# Designing an antibody Fv against a Symmachiella acyl carrier protein

How does an antibody hold a surface crowded with negative charge? This site on an acyl carrier protein from Symmachiella mixes aspartates and glutamates with a few hydrophobic side chains and exposed backbone, spread over helices and their connecting loops. Burying such polar groups strips away their water, so a binder has to offer them other partners. Every structure and binding effect described here is a computer prediction, with no measurement behind it.

Target sequence: MTREEIYVEMQQALMDVLGLDADEVEPSSRFFHDLQGESIDLLDLSFQCQKKFGIDLKFQNLTTTGFLDTDDAGNLTAASAQRFQTAYPFLDIDQLRSDPSAEGIKNMLTVDALVSMVEHALTAVSAK

Starting Fv: VH: EVQLLESGGGLVQPGGSLRLSCAVSGISVSEVHINWVRQAPGKGLEWIGIIFGGGNTYYATWAKGRFTISRDNSKNTVYLQMNSLRAEDTAVYYCARLLSKSLKYKPFALWGQGTLVTVSS VL: DIQMTQSPSSVSASVGDRVTITCQSSPSDVNLVASWYQQKPGKAPKLLIYETSTLQSGVPSRFSGSGSGTDFTLTISSLQPEDFATYYCGGTSYRGRFITFGGGTKVEIK

In silico complex, binder last:
Amino acid sequence: MTREEIYVEMQQALMDVLGLDADEVEPSSRFFHDLQGESIDLLDLSFQCQKKFGIDLKFQNLTTTGFLDTDDAGNLTAASAQRFQTAYPFLDIDQLRSDPSAEGIKNMLTVDALVSMVEHALTAVSAK
Amino acid sequence: EVQLLESGGGLVQPGGSLRLSCAVSGISVSEVHINWVRQAPGKGLEWIGIIFGGGNTYYATWAKGRFTISRDNSKNTVYLQMNSLRAEDTAVYYCARLLSKSLKYKPFALWGQGTLVTVSS
Amino acid sequence: DIQMTQSPSSVSASVGDRVTITCQSSPSDVNLVASWYQQKPGKAPKLLIYETSTLQSGVPSRFSGSGSGTDFTLTISSLQPEDFATYYCGGTSYRGRFITFGGGTKVEIK
């Protein structure tokens, strides 16, 4: 699938999970802040995407996995940064460094980020 | 301007089948969420089900199994297939669109004018 | 078994009267949020209020909604001639996957 095809399917999934019209979903829209998503909706989105794409991808892992270890100065530790970059090489680690908090991670979860997660997962399945 | 227009109502015998149409204009059916609601003569409103823009459907418990919502994007039309019809299915059938806002609990903002189905022996 | 129980079923009122209509959702462990609709004979319903208390665009301010938990109220502060109609509450579930209506309240001229 092309990235554009993944976006269209993601938009449709978001519309059905959140009850949004198509024009309410844009690549820069943040799932929690802009689309008013909640944790239960992110689980539902993972389920819908498993059906649409045939992948086992849990979007909620971004927000529930421990990427937020900080040193005494409040900076993200190298270990946390490495775990994050290994799991999400397509996301901007400098954005996380600028706000290493639960809210900072939530702000990284845009529609574009969701599409990148699906694209990355589909590439991994194809390579097997 | 977005508009909804129901059609396909009429007289049908008990045990029969009928397919209603909801023609959508001014927007694509794949961009919005369309519900079916019915109203028996002199009675209240009764929700049947919804088709979301992404294609997922949900139904009232009583409708599941007898009624099916579908759509044809090329005709910009939502359908209600009704099977094993009974006298109590006699009603005006409306299609209705959810309000276009980022809300968690969406109401019906736009309704068609309805189409009458009479199930009579 | 998810229901909106609406009362009264009818009310006889005069122009200028305050009219109050109530709905109660059940069972109490299902979270429904009220919307309110006006219907005149031979016409489709018209949305008045959504998310318990938010007025739809173009609806007169004499209409108001309130409620919390399972109990919801529509109030018409000063009834006008055009307000004689049947009113329905609608209960919507999270993200609109299940909807149910109250039985309706007919507001008639006294």

Binder residues carry HC or LC for the heavy or light chain, and unprefixed residues belong to the target. Numbering is sequential along each chain. Each candidate is built from, and compared with, the best design so far, called the incumbent.

## CDR-L3 and the heavy-chain loops

The first candidate is HC G53->V/LC R95->N. HC G53, in CDR-H2, only grazes M15 and D16. LC R95, in CDR-L3, forms a salt bridge with D41, lies against L18 and hydrogen-bonds to the backbone of L18 and Q36. Once both substitutions are made, the binder is predicted to grip the target far more loosely than the incumbent does. No reliable pose emerges. Asparagine lacks arginine's reach and charge, and valine may strain a glycine-rich turn, but the two effects cannot be separated.

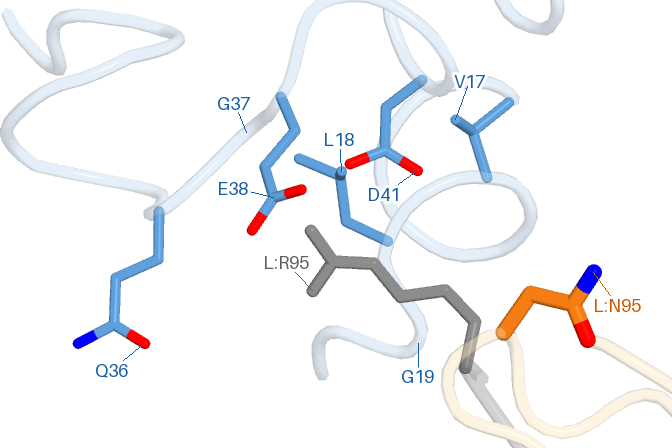
LC R95->N near L18, Q36 and D41, with the variant laid onto the earlier design's pose, the old side chain gray, the new one orange and target residues blue. Only one of the repeated predictions is pictured each time, with dashes for its possible hydrogen bonds; some don't hold up in repeat predictions, and the text doesn't count them.

HC K101->G replaces a CDR-H3 lysine that makes only glancing contact with E24. This variant gains predicted affinity and becomes the incumbent. The glycine backbone hydrogen-bonds to E24, while HC S102 and HC K106 let go of that residue. HC S102 now rests on Q36, and HC H33 adds a hydrogen bond to the G19 backbone. Glycine's flexibility probably lets the loop settle better, outweighing the loss of a poorly used charge.

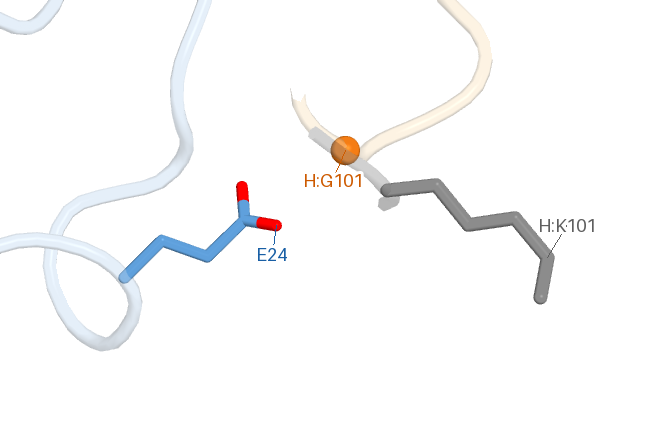
HC K101->G beside target E24.

LC R95->Y alters just the arginine that links D41 with L18 and Q36. The binder with this substitution is predicted to underperform the incumbent by a wide margin. It cannot be placed on the target with confidence. Tyrosine is large but neutral and rigid, so it probably cannot replace a group that pairs with a carboxylate while donating hydrogen bonds to backbone oxygens.

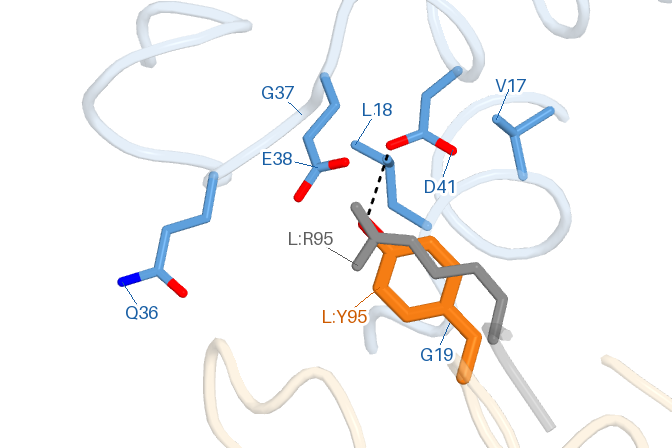
LC R95->Y near target L18, Q36 and D41.

## Around the M15 to L20 segment

HC F52->K/LC R97->Y changes two residues facing the end of a target helix. HC F52, in CDR-H2, lies against D16. LC R97, in CDR-L3, hydrogen-bonds to the backbone of D16 and V17 and pairs with D44. Modelled binding by this variant trails far behind that of the incumbent. There is no trustworthy pose to inspect. Losing either the ring or the arginine could be responsible, and a lysine near D16 does not appear to compensate.

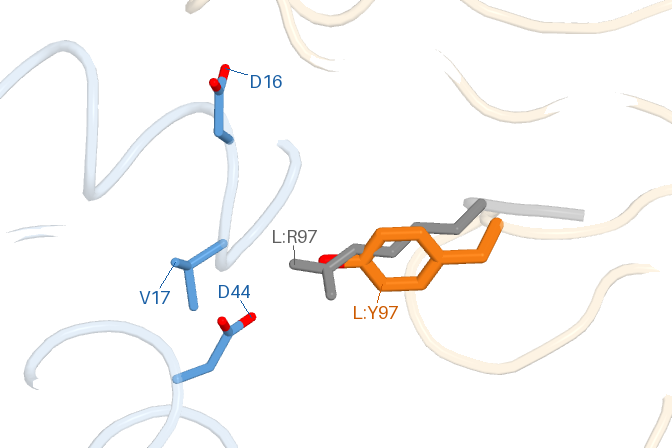
LC R97->Y near target D16, V17 and D44.

HC N56->S shortens a CDR-H2 residue that sits against D16, hydrogen-bonds to it through backbone and side chain, and also bonds to Q48. If the binder undergoes this substitution, its complex is expected to form about as readily as before, and the incumbent stays. Serine preserves the D16 contacts but gives up Q48, while HC F52 picks up contact with G19. A small hydrogen-bond donor seems sufficient here.

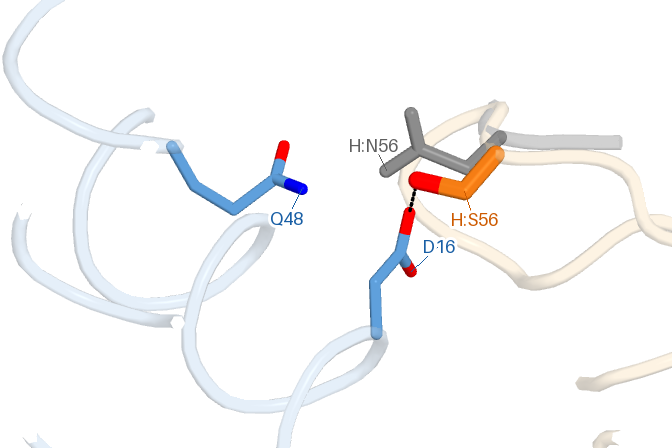
HC N56->S with target D16 and Q48.

HC H33->W enlarges a CDR-H1 residue that nestles against M15, G19 and L20 and hydrogen-bonds to the backbone of the latter two. Once it is made, the predicted grip is much looser than the incumbent's. No dependable pose is found. Histidine combines a compact ring with polar nitrogens, and tryptophan is probably too bulky to approach the backbone in the same way.

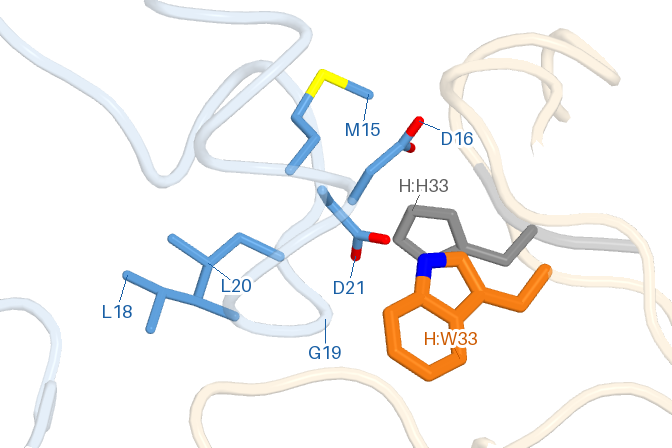
HC H33->W near target M15, G19 and L20.

HC F52->N exchanges the ring lying on D16 for a small amide. The variant loses a great deal of predicted affinity. Asparagine touches D16 and hydrogen-bonds to it, but the backbone bonds from HC G55 and HC N56 to D16 disappear. HC H33 also trades its bond to G19 for one to M15. The ring may hold CDR-H2 in position around the aspartate, a role that a new hydrogen bond does not replace.

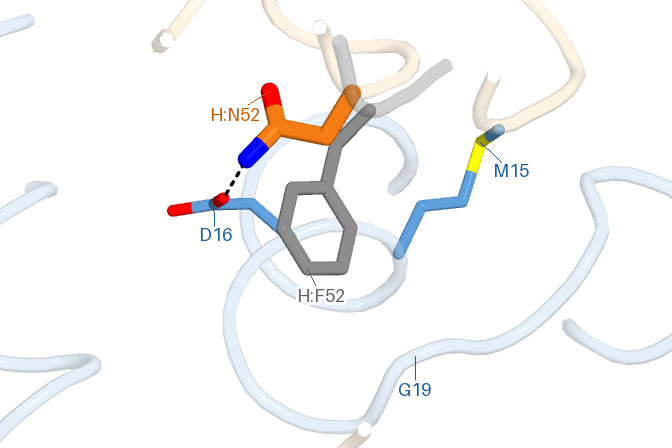
HC F52->N with target M15, D16 and G19.

## The D21 to E24 stretch and the L18 region

HC E31->S concerns a CDR-H1 glutamate that rests on A22 and shares a backbone-to-backbone hydrogen bond with it. The binder with serine is predicted to outbind the incumbent and takes its place. The backbone bond survives, although the packing on A22 goes, as does the bond from HC H33 to G19. These contacts do not explain the gain. Relief of repulsion is plausible, since A22 is flanked by D21, D23 and E24.

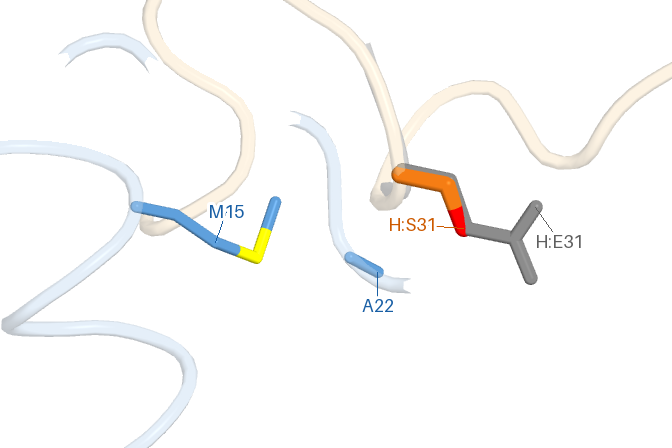
HC E31->S with target M15 and A22.

In HC V32->Y/HC S102->D, the CDR-H1 valine only brushes M15 and D21, and the CDR-H3 serine rests on Q36. Computed binding by this variant falls far short of the incumbent's. The tyrosine lies against D21, and the aspartate ends up near the like charge of E24. HC R97 loses its salt bridge to D21 and HC K106 its packing on G19, though HC S100 bonds to D21 and HC K106 pairs with E24. Repulsion and crowding at D21 could each contribute.

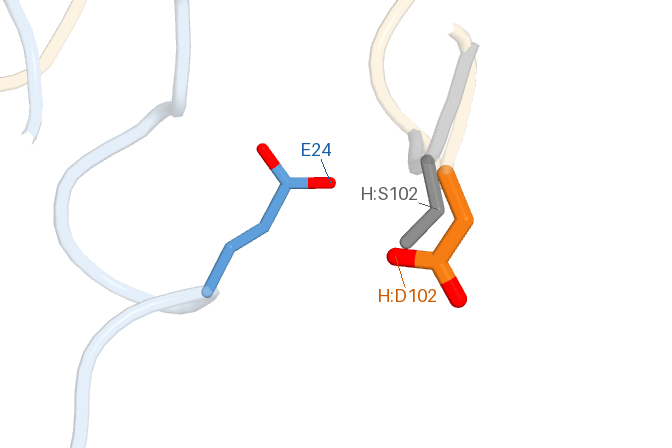
HC S102->D near target E24, with the old binder laid onto the new pose.

LC R95->Y returns on the current incumbent, where the arginine still engages L18, Q36 and D41. If the binder undergoes it, the complex is predicted to form far less readily. This time a pose is available: tyrosine lies against V17, L18 and G19, without the salt bridge or backbone hydrogen bonds. LC Y94 gains a bond to E38 but leaves I40, and HC K104 stops packing on E38. Aromatic contact appears to be a poor exchange for arginine's polar network.

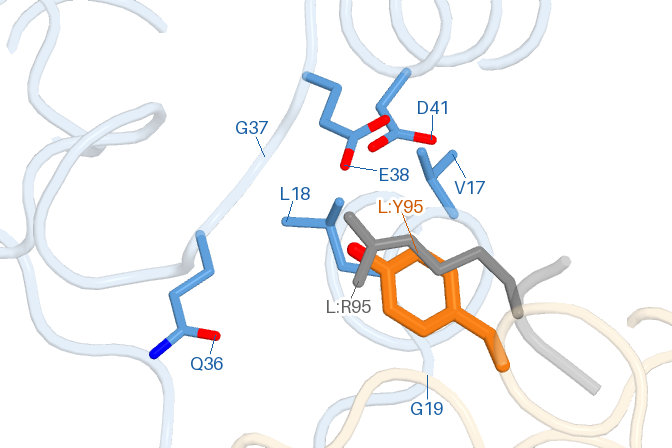
LC R95->Y with target V17, L18, G19, Q36 and D41.

HC S100->K/HC S102->K replaces two CDR-H3 serines, the first scarcely reaching D21 and E24 and the second resting on Q36. Once both are made, the binder is predicted to grip more tightly than the incumbent, which it succeeds. HC K100 lies along D21 and E24 and forms a salt bridge with D23. HC K102 extends across L20, D34, L35 and Q36. Lysine probably suits this mixed surface because it offers both a hydrocarbon stem and a positive tip, though neither substitution can be credited alone.

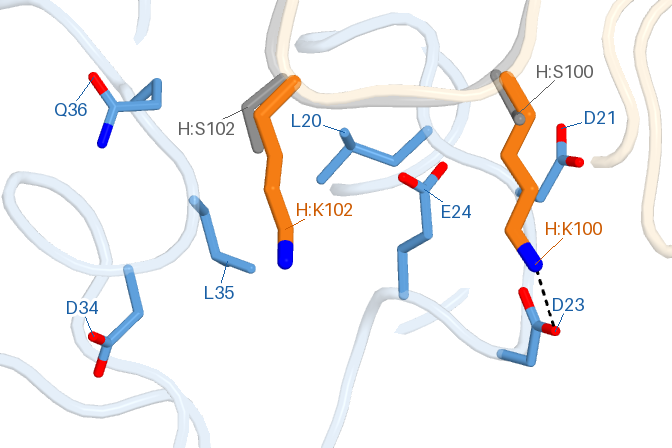
HC S100->K/HC S102->K with target L20, D21, D23, E24, D34, L35 and Q36.

## CDR-H2 and neighbouring loops

HC F52->L/HC L103->P changes the ring on D16 and a CDR-H3 leucine that just skims L18. The variant loses predicted affinity heavily. Leucine still touches D16, while proline makes no stable target contact. HC H33 stops packing on L20 and bonds to the M15 backbone, and HC K104 gains contact with Q36. As with asparagine at HC position 52, the backbone bonds from HC G55 and HC N56 to D16 vanish. That echo suggests the ring's shape matters, although proline may also distort CDR-H3.

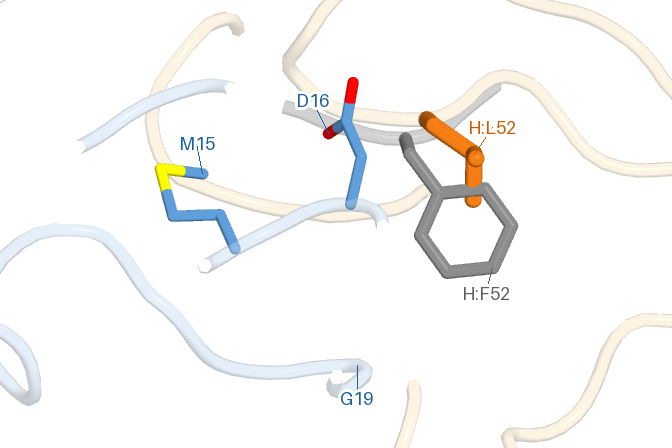
HC F52->L with target M15, D16 and G19.

HC G55->E adds an acidic side chain to a CDR-H2 residue whose backbone hydrogen-bonds to D16. The binder with it roughly matches the incumbent in predicted binding, and the substitution is not kept. The backbone bond persists and no new contact appears. The carboxylate presumably points into solvent, where its charge costs little.

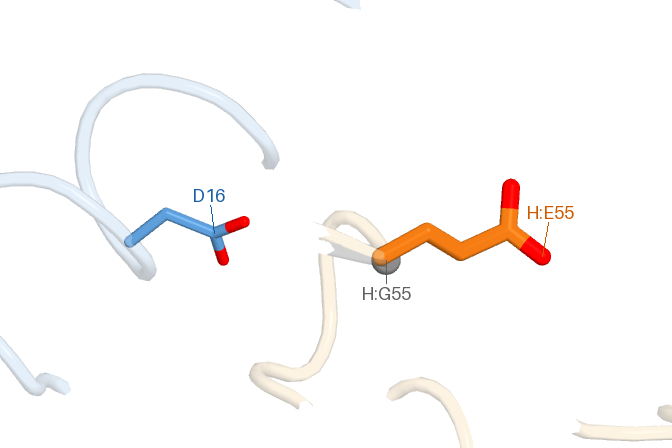
HC G55->E beside target D16.

HC N56->S is tried again, now with the asparagine packing on and hydrogen-bonding to D16 alone. Predicted binding by the variant resembles that of the incumbent, which remains in place. Serine reproduces those contacts, again suggesting that either small polar residue serves.

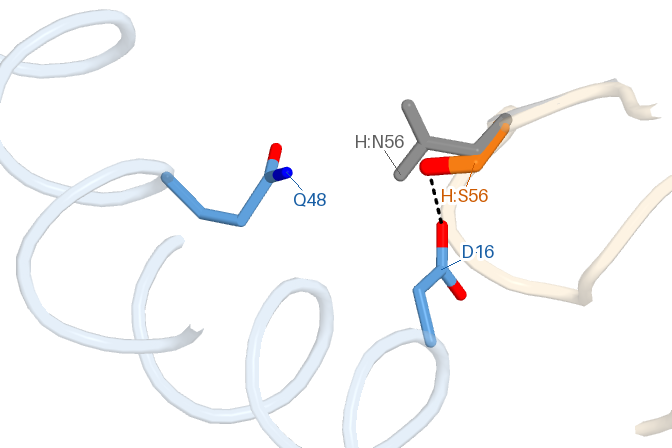
HC N56->S with target D16 and Q48.

HC S30->Y puts a ring at a CDR-H1 position that lies at the fringe of M15. With this substitution, the complex is expected to form about as readily, and the incumbent is retained. Tyrosine makes no more contact than serine does, so its bulk probably stays outside the interface.

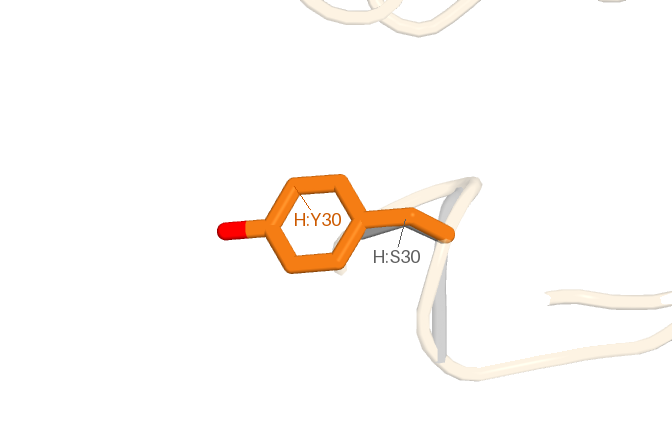
HC S30->Y, with no target residue close enough to be drawn.

## What this target wants

The best design carries HC E31->S/HC S100->K/HC G101 in place of lysine/HC S102->K, with the light chain unchanged. It is predicted to bind far better than the starting Fv, through a confidently modelled interface.

Final Fv: VH: EVQLLESGGGLVQPGGSLRLSCAVSGISVSSVHINWVRQAPGKGLEWIGIIFGGGNTYYATWAKGRFTISRDNSKNTVYLQMNSLRAEDTAVYYCARLLKGKLKYKPFALWGQGTLVTVSS VL: DIQMTQSPSSVSASVGDRVTITCQSSPSDVNLVASWYQQKPGKAPKLLIYETSTLQSGVPSRFSGSGSGTDFTLTISSLQPEDFATYYCGGTSYRGRFITFGGGTKVEIK

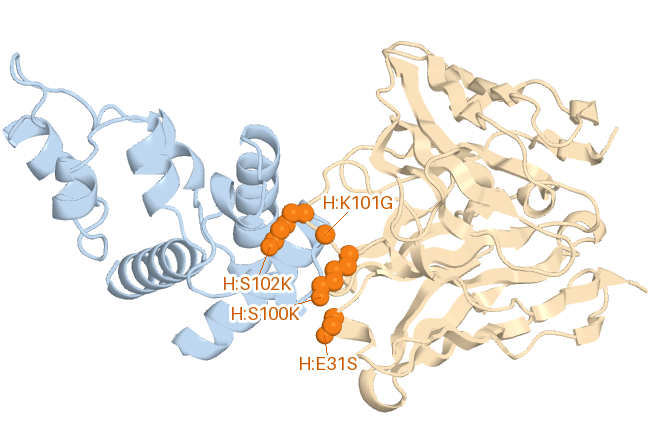
The whole final complex, with the target pale blue, the binder pale orange and side chains that differ from the start as orange spheres.

The predictions favor long, positive side chains placed where they reach the target. LC R95 and LC R97 pair with D41 and D44 while also bonding to backbone, and the case for arginine is clearest at LC position 95. In CDR-H3, they favor lysines at HC positions 100 and 102, tested together, with glycine between them. HC R97, HC K104, HC K106 and LC Y94 contact D21, E38, G19 and D41 respectively, but their alternatives are untested.

The predictions also favor compact HC H33 against M15, G19 and L20, and aromatic HC F52 beside the CDR-H2 backbone that holds D16. Serine is preferred to glutamate at HC position 31, while HC positions 30, 55 and 56 tolerate the substitutions tried. They argue against enlarging HC H33, removing the HC F52 ring, neutralizing LC R95 and, more tentatively, placing acidic side chains near the D21 to E24 stretch.